# Substitutions in an antibody Fv against an Imm33 domain protein

The target, an immunity protein Imm33 domain-containing protein from Actinomycetes: MTQRPEYLEGAGGVIASRRILDGTARLAWAVRERSVNPQDNGWRFFSDADDDEYLNDASNLAVADFNTVARIEPAVIGIYSLPVGADLQLVRDGDRRRWVDNHTGAEVAL

The starting antibody Fv: VH: QVQLVQSGAEVKKPGASVKVSCKASGYTDTDQGINWMRQAPGQGLEWMGWIKLDNGKTTYADKFQGRVTFTLDTSISTAYMELSRLRSDDTAVYYCARDFSFVIKMLYYWGQGTLVTVSS VL: DVVMTQSPLSLPVTLGQPASISCRSSQSHWSSNGLTFLHWYLQKPGQSPQLLIYLVSLRASGVPDRFSGSGSGTDFTLKISRVEAEDVGVYYCMQVLNPLYTFGQGTKLEIK

Predicted structure:
């Protein structure tokens, strides 16, 4: 009977760690790069358990709808419009989520 | 706009070493890798390995293991490839190339190539 | 070791006609997650290679739509719907199976 609400209509596709999509680790890092095609919005999402060797293996990543990730971690909605070059760490402080810009070390005001 | 500019052509004798530089300009994010390829005259492309820019971790193709070394000078955004104990069949154009994407492994940006000639 | 085998190695084509190049990988393991690292490059005479097609079927920036890629598993194809004079050069497929980047032997396309 119920349809899931969409968070951002037409938000596009992303590349995400399978650990985020499987629920075995938490989203901790977001990078926005140039899109590779019109459906790719450029966001790349990584978990708190992902190291370089994990991320270098394509089988550990997946193409996903942005809103699928937003359903898992709603904090990504607030950063959606940030430009290519964004490099952000998600910091959890109790129930509060903050994005920290890895270039400046400062909390991102959203 | 990313550009990769390589050092000039070299002529070497068998048994010598050569060091080719590859300077990145424009976007200089160090969390990507620099790949090295070569192409002997009239031959196809051959991958030699890569070096990760943020930590200097290297991977070498088996054929070159023990003869090639990749290094970085991050202060000047430059990667180096050194090939030792040169033989005449090491005569080739050597290329550096950089990935487009942090996670999508492809060789998007290429240097102009460096001809290394090994002759007696 | 991964081996990438291209066919044909020499491809003379009449201007305006289609061309097709195949690439077969010796490794059968491919990701089904939409991230198959199989790419195509063109090296025009006297130039560095340039990316044409990435992730099997996606055109790189500035690549005309007469170029298309397809395939899955171990078998991949590059097609040019109408060959133009500027398409002359050597075409390479390349596969990344972490950590290895492996090129095919190249296909020399020339106008006959």
């Amino acid at each position: 009977m119920t349809q899931r609400p969409e968070y951002l209509e037409g938000a596009g596709g992303v590349i995400a760690s399978r650990r985020i999509l499987d629920g075995t680790a938490r989203l901790a890092w977001a990078v926005r790069e140039r899109s590779v095609n019109p459906q790719d919005n450029g966001w790349r999402f990584f978990s708190d358990a992902d190291d370089d060797e994990y991320l270098n293996d394509a089988s550990n990543l997946a193409v996903a709808d942005f809103n699928t990730v937003a359903r898992i971690e709603p904090a990504v909605i607030g950063i959606y419009s940030l430009p290519v070059g964004a490099d952000l760490q998600l910091v959890r402080d109790g129930d509060r989520r903050r994005w920290v810009d890895n270039h400046t070390g400062a909390e991102v005001a959203l | 706009q990313v550009q990769l500019v390589q050092s000039g052509a070299e002529v070497k004798k068998p048994g010598a070493s050569v060091k080719v530089s590859c300077k990145a300009s424009g976007y200089t994010d160090t969390d990507q890798g620099i790949n090295w390829m070569r192409q002997a005259p009239g031959q196809g492309l051959e991958w030699m390995g890569w070096i990760k820019l943020d930590n200097g971790k290297t991977t070498y193709a088996d054929k070159f293991q023990g003869r090639v070394t990749f290094t970085l000078d991050t202060s000047i955004s430059t990667a180096y490839m050194e090939l030792s104990r040169l033989r005449s069949d090491d005569t080739a154009v050597y290329y550096c190339a950089r990935d487009f994407s942090f996670v999508i492994k492809m060789l998007y940006y290429w240097g102009q190539g460096t001809l290394v000639t090994v002759s007696s | 070791d991964v081996v990438m085998t291209q066919s044909p190695l020499s491809l003379p084509v009449t201007l305006g006609q289609p061309a097709s190049i195949s690439c077969r990988s010796s490794q059968s393991h491919w990701s089904s997650n939409g991230l198959t690292f199989l790419h195509w490059y063109l090296q025009k005479p006297g130039q560095s290679p340039q990316l044409l097609i990435y992730l099997v079927s996606l055109r790189a920036s500035g690549v005309p739509d007469r170029f298309s890629g397809s395939g899955s598993g171990t078998d991949f194809t590059l097609k040019i719907s109408r060959v133009e004079a500027e398409d002359v050069g050597v075409y390479y497929c390349m596969q990344v199976l972490n950590p290895l980047y492996t090129f095919g032997q190249g296909t020399k396309l020339e106008i006959k």

The site combines target strands carrying Ile15, Trp29, Phe46, Leu61 and Val63, a loop from Glu33 to Asn37, and a largely helical stretch from Asp52 to Ala58. CDR-H3 lies across the strands and loop, with CDR-H2 and the light chain alongside.

Antibody residues carry VH or VL and are numbered sequentially along each chain; residues without that prefix belong to the target. All structures and binding outcomes here are computed, not measured.

## VH D29F/VL N98K

Problem: Suppose VH D29F/VL N98K is introduced into the starting design. What happens to predicted binding?

Solution: It improves greatly, and this mutant becomes the running best. In CDR-L3, VL Asn98 rests against Asn56 and Asp57; the lysine gives up Asn56 but forms a salt bridge with Asp57. In CDR-H1, VH Asp29 has no stable partner, and the phenylalanine only grazes Gly85. Charge pairing is a plausible explanation, but neither substitution is tested alone.

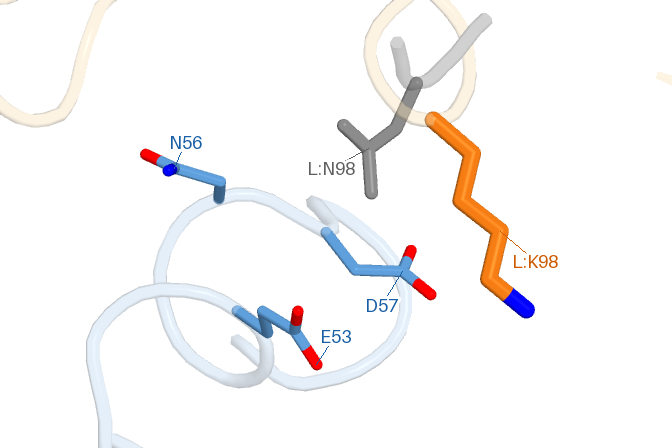
VL N98K beside target Glu53, Asn56 and Asp57, with the old side chain gray, the new one orange and target residues blue. The close-ups each come from a single predicted structure, whose polar contacts are dashed; the text goes by what most predictions agree on, which may be fewer bonds.

## VH F100W

Problem: Is it true that VH F100W leaves predicted binding unaffected?

Solution: No, it drops sharply. VH Phe100 in CDR-H3 lies against Arg34 and Val36, whereas tryptophan keeps only Arg34. Nearby, VH Phe102 loses its backbone hydrogen bond to Glu33 and its contact with Leu55, suggesting that the larger ring displaces the CDR.

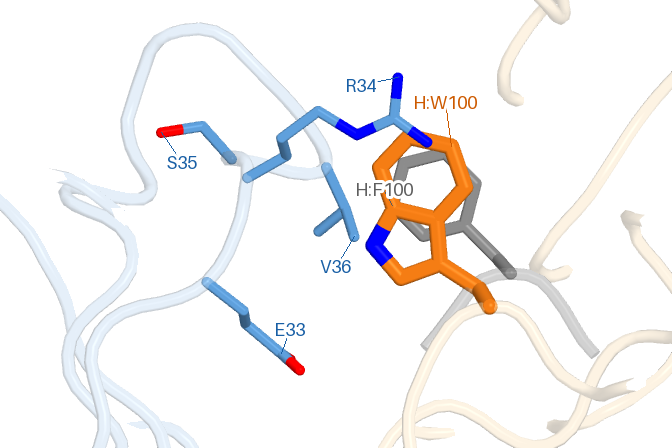
VH F100W beside target Glu33, Arg34, Ser35 and Val36.

## VH I104A/VL W30V

Problem: Is VH I104A/VL W30V predicted to bind less well than the running best?

Solution: Yes, far less well. VH Ile104 in CDR-H3 covers Val36, while VL Trp30 in CDR-L1 has no lasting target contact. The mutant cannot be placed reliably on the target. Lost hydrophobic contact or lost support for CDR-L1 could be responsible.

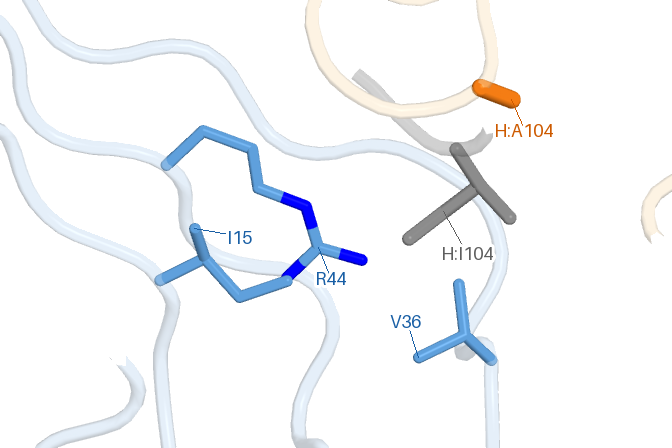
VH I104A with target Ile15, Val36 and Arg44.

## VH S101Y/VL N33W

Problem: Suppose the binder receives VH S101Y/VL N33W. How does modelled binding respond?

Solution: It weakens greatly. VH Ser101 in CDR-H3 hydrogen-bonds to Glu33, and VL Asn33 in CDR-L1 to the backbone of Ala58, Leu61 and Val63. The tyrosine instead lies against Glu33, Arg34 and Val36, and the tryptophan against Ile15 and Val63. Both trade hydrogen bonds for bulk, apparently a poor exchange overall.

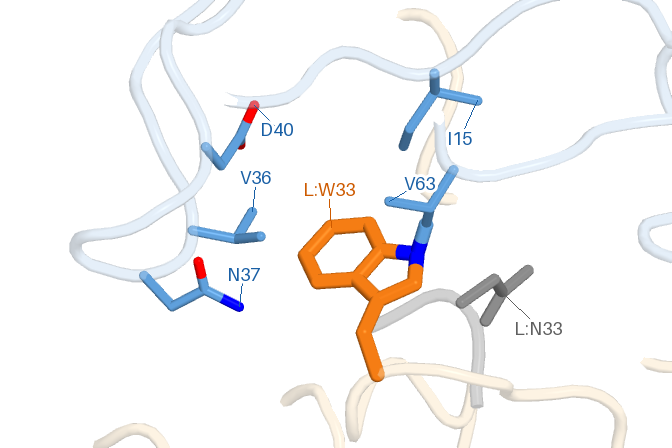
VL N33W near target Ile15, Val36 and Val63, with the old binder superimposed on the new pose.

## VL L35V

Problem: Is VL L35V expected to bind less well than the running best?

Solution: Yes, much less well. VL Leu35 in CDR-L1 spans a hydrophobic patch of Ile15, Leu61 and Val63. Valine is shorter and may fail to cover it, although the mutant gives no dependable structure in which to check.

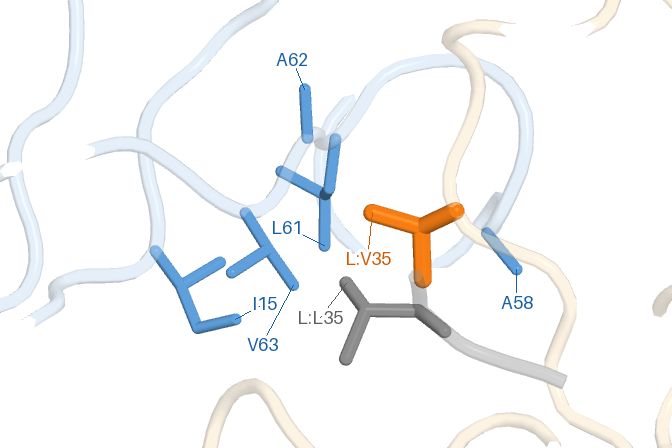
VL L35V with target Ile15, Leu61 and Val63.

## VH V103Y/VL G34M

Problem: Is it true that VH V103Y/VL G34M makes no difference to computed binding?

Solution: No, it falls steeply. VH Val103 in CDR-H3 nestles among Ile15, Glu33, Arg44 and Phe46, and VL Gly34 in CDR-L1 just brushes Val63. Both substitutions add volume where room may be scarce, but the mutant's placement is uncertain and neither can be singled out.

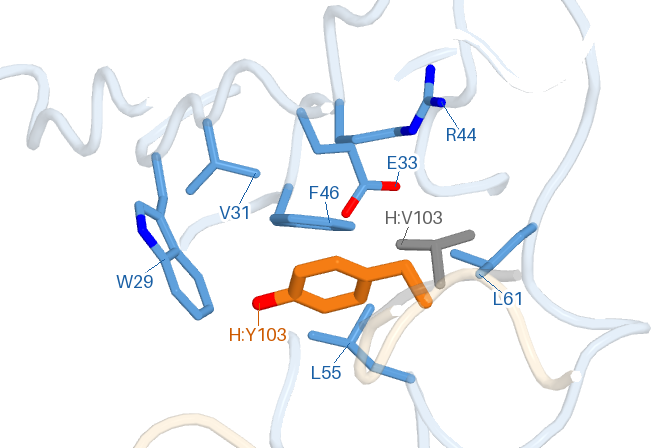
VH V103Y among target Trp29, Glu33, Arg44 and Phe46.

## VH S101L/Y109F

Problem: Does VH S101L/Y109F bind less well than the running best in the prediction?

Solution: Yes, by a wide margin. In CDR-H3, VH Ser101 hydrogen-bonds to Glu33 and VH Tyr109 to Arg34. No trustworthy complex emerges, but each substitution removes a hydroxyl, probably depriving these charged target residues of polar partners.

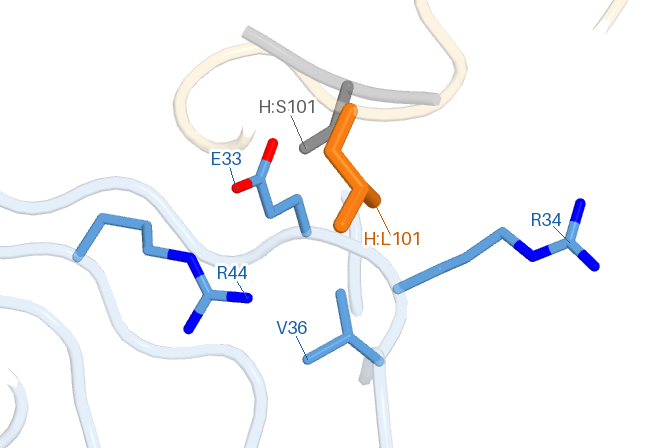
VH S101L near target Glu33, Arg34, Val36 and Arg44.

## VH D31R

Problem: Suppose VH D31R is introduced. What is expected of binding?

Solution: It likely improves, and this mutant becomes the running best. VH Asp31 in CDR-H1 makes no consistent contact. Arginine reaches along Trp29 and forms a salt bridge with Asp87, so both its length and its charge seem useful. VH Tyr108 also gains contact with Arg34, including a hydrogen bond.

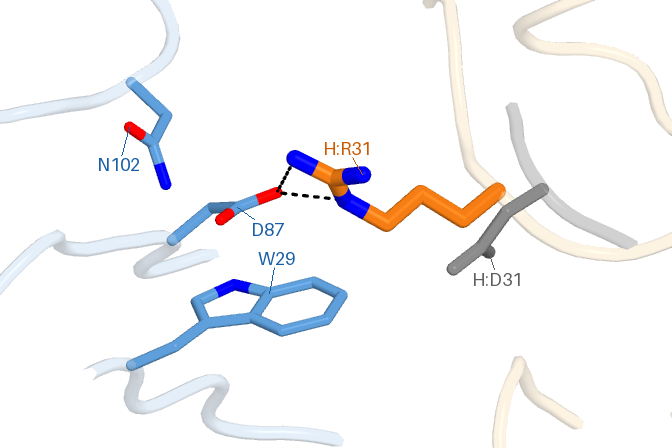
VH D31R with target Trp29, Asp87 and Asn102.

## VL S31V

Problem: Is it true that VL S31V leaves modelled binding unaffected?

Solution: Yes, essentially, so the running best stays. VL Ser31 in CDR-L1 has no regular partner here. Valine touches Ser59, but VL Asn33 loses its backbone hydrogen bond with Val63, and the two effects may cancel.

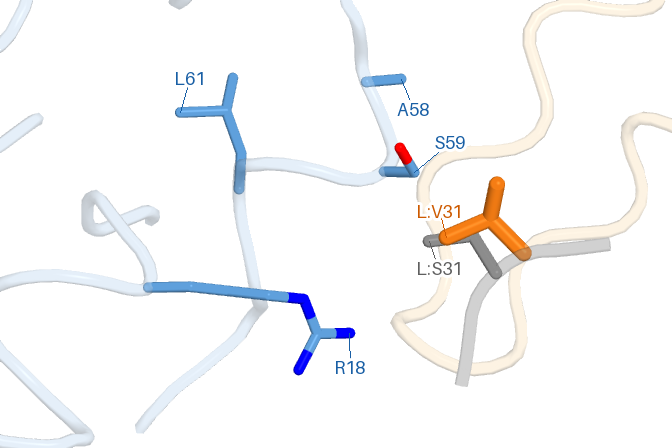
VL S31V near target Arg18, Ala58, Ser59 and Leu61.

## VH R31V

Problem: Is VH R31V predicted to bind less well than the running best?

Solution: Yes, far less well. VH Arg31 engages Trp29 and Asp87, and valine has neither its reach nor its charge. Losing the salt bridge is a likely cause, though the mutant's contacts cannot be assigned with confidence.

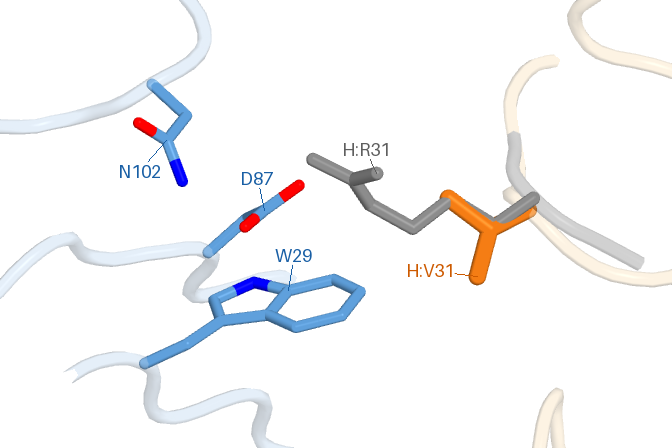
VH R31V with target Trp29, Asp87 and Asn102.

## VH F100L

Problem: Suppose the binder takes VH F100L. What happens to computed binding?

Solution: It weakens greatly. VH Phe100 covers Arg34 and Val36, while leucine only skims Arg34. VH Ser101 and VH Val103 also lose contacts with Glu33, and a new salt bridge from VH Lys52 to target Asp52 does not compensate. With tryptophan also disfavored, this position seems to need phenylalanine's particular size and shape.

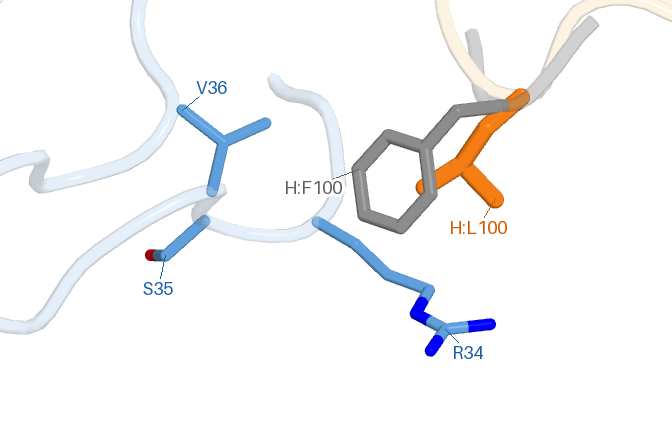
VH F100L beside target Arg34, Ser35 and Val36.

## VH R31N/VL L35V

Problem: Is it true that VH R31N/VL L35V leaves predicted binding as it is?

Solution: No, it drops heavily, and the bound arrangement is unresolved. Neutral asparagine cannot replace the salt bridge from VH Arg31 to Asp87. Valine shortens VL Leu35, which in this running best contacts only Ile15. Either substitution could contribute.

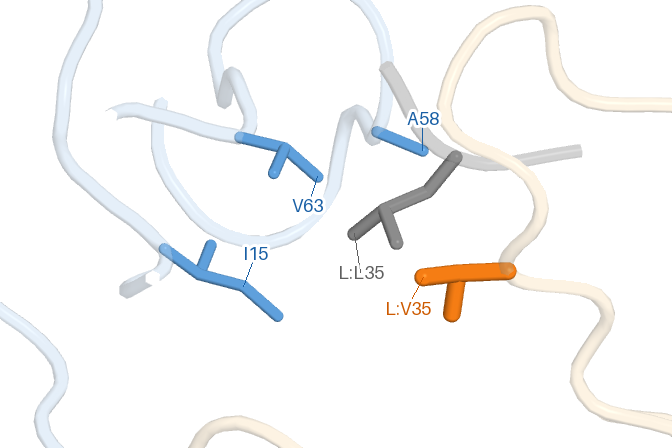
VL L35V with target Ile15, Ala58 and Val63.

## VL L35V/P99G

Problem: Is VL L35V/P99G expected to bind less well than the running best?

Solution: No, it is predicted to bind better and becomes the running best. VL Val35 keeps the leucine's contact with Ile15. In CDR-L3, VL Pro99 has no settled partner, whereas glycine forms a backbone hydrogen bond with the backbone of Asn56. VL Ser31 also gains a hydrogen bond to Arg18.

Glycine supplies flexibility and an amide hydrogen that proline lacks. That may explain why VL L35V fares better here than in earlier mutants, but VL P99G is not tested alone, so the gain belongs to the pair.

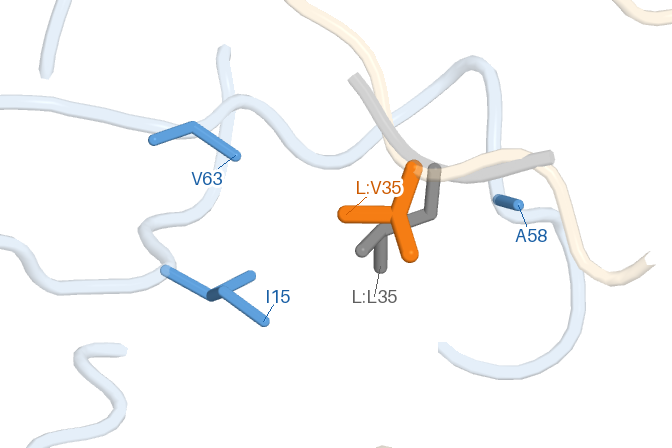
VL L35V beside target Ile15, Ala58 and Val63.

## VH R31F/Y108Q

Problem: Suppose VH R31F/Y108Q is introduced. How does predicted binding change?

Solution: It weakens greatly. Phenylalanine touches target Trp29, Val31 and Asp87 but cannot form the salt bridge of VH Arg31. In CDR-H3, glutamine loses the hold that VH Tyr108 has on Arg34. Added nonpolar contact apparently cannot make up for these combined losses.

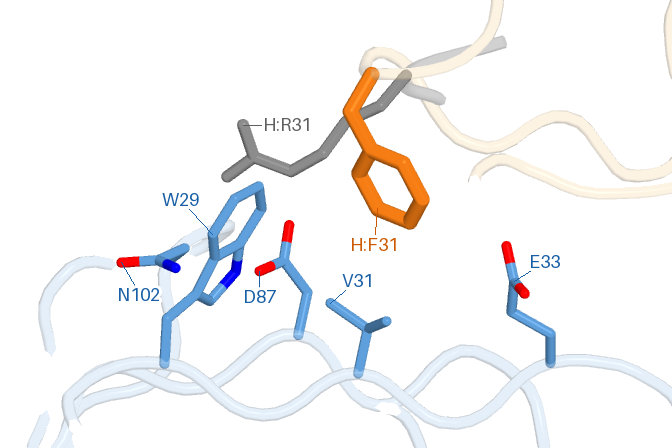
VH R31F near target Trp29, Val31 and Asp87.

## VH F102R/Y108A

Problem: Is it true that VH F102R/Y108A has no effect on modelled binding?

Solution: No, it falls sharply. In CDR-H3, VH Phe102 sits among Trp29, Phe46 and Leu55, and VH Tyr108 holds Arg34. Arginine would bring charge into a hydrophobic patch, and alanine removes both ring and hydroxyl. Both explanations are inferences, since the mutant has no reliable bound structure.

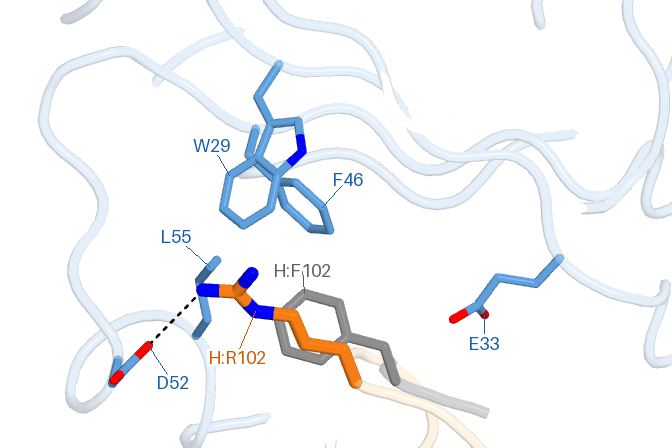
VH F102R among target Trp29, Phe46 and Leu55.

## VH F100L with VL Val35 and VL Gly99 in place

Problem: With the light chain changed, is VH F100L predicted to bind less well than the running best?

Solution: Yes, again far less well. VH Phe100 now lies along Arg34, Ser35 and Val36. The leucine mutant cannot be positioned with confidence, but the result fits a continued need for the flat phenyl ring.

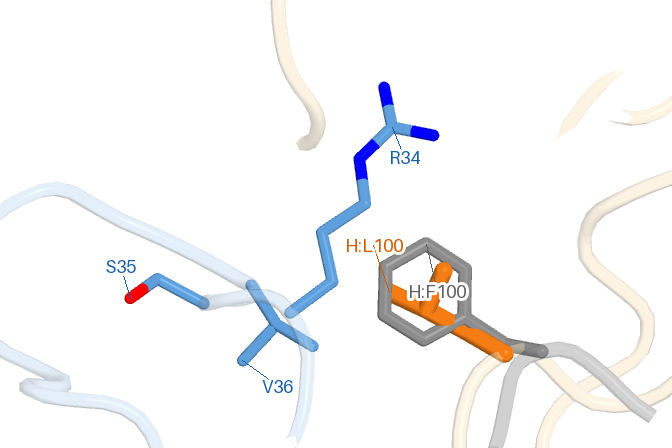
VH F100L with target Arg34, Ser35 and Val36.

## The resulting design

The best design overall is the VL L35V/P99G mutant, which carries VH D29F/D31R and VL L35V/N98K/P99G in all. It is predicted to bind far better than the start, with a confidently modelled interface.

Its sequence: VH: QVQLVQSGAEVKKPGASVKVSCKASGYTFTRQGINWMRQAPGQGLEWMGWIKLDNGKTTYADKFQGRVTFTLDTSISTAYMELSRLRSDDTAVYYCARDFSFVIKMLYYWGQGTLVTVSS VL: DVVMTQSPLSLPVTLGQPASISCRSSQSHWSSNGVTFLHWYLQKPGQSPQLLIYLVSLRASGVPDRFSGSGSGTDFTLKISRVEAEDVGVYYCMQVLKGLYTFGQGTKLEIK

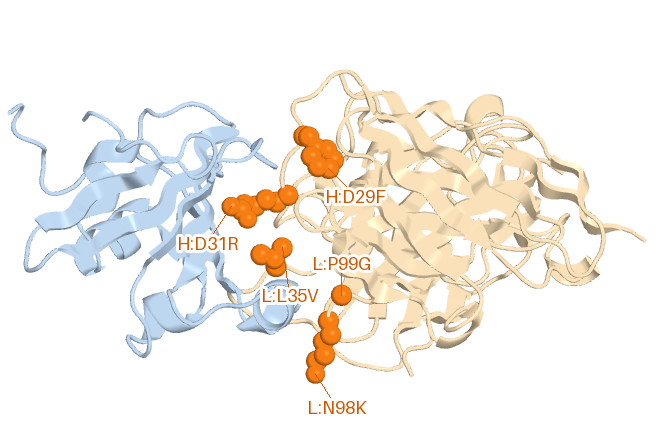
The whole final complex, with the target pale blue, the binder pale orange and side chains that differ from the start as orange spheres.

## What this target wants

The predictions favor a closely fitted CDR-H3: VH Phe100 along the Arg34 to Val36 loop, VH Phe102 against Trp29, Phe46 and Leu55, and compact VH Val103 by Ile15, with VH Ile104 on Val36. Hydroxyls at VH Ser101, VH Tyr108 and VH Tyr109 serve Glu33 and Arg34. Of these positions, only VH Phe100 is tested alone.

Around that core, they favor positive side chains facing target acids: VH Arg31 at Asp87 and, on paired evidence, VL Lys98 at Asp57. They also favor polar VL Asn33 beside the target backbone and an aliphatic residue at VL position 35 against Ile15, where valine does well only in the company of VL Gly99.

The changes to avoid, by these predictions, are resizing VH Phe100 and removing the charge of VH Arg31. The paired mutants also argue against crowding VH position 103, charging VH position 102, and trading hydrogen bonds for hydrophobic bulk.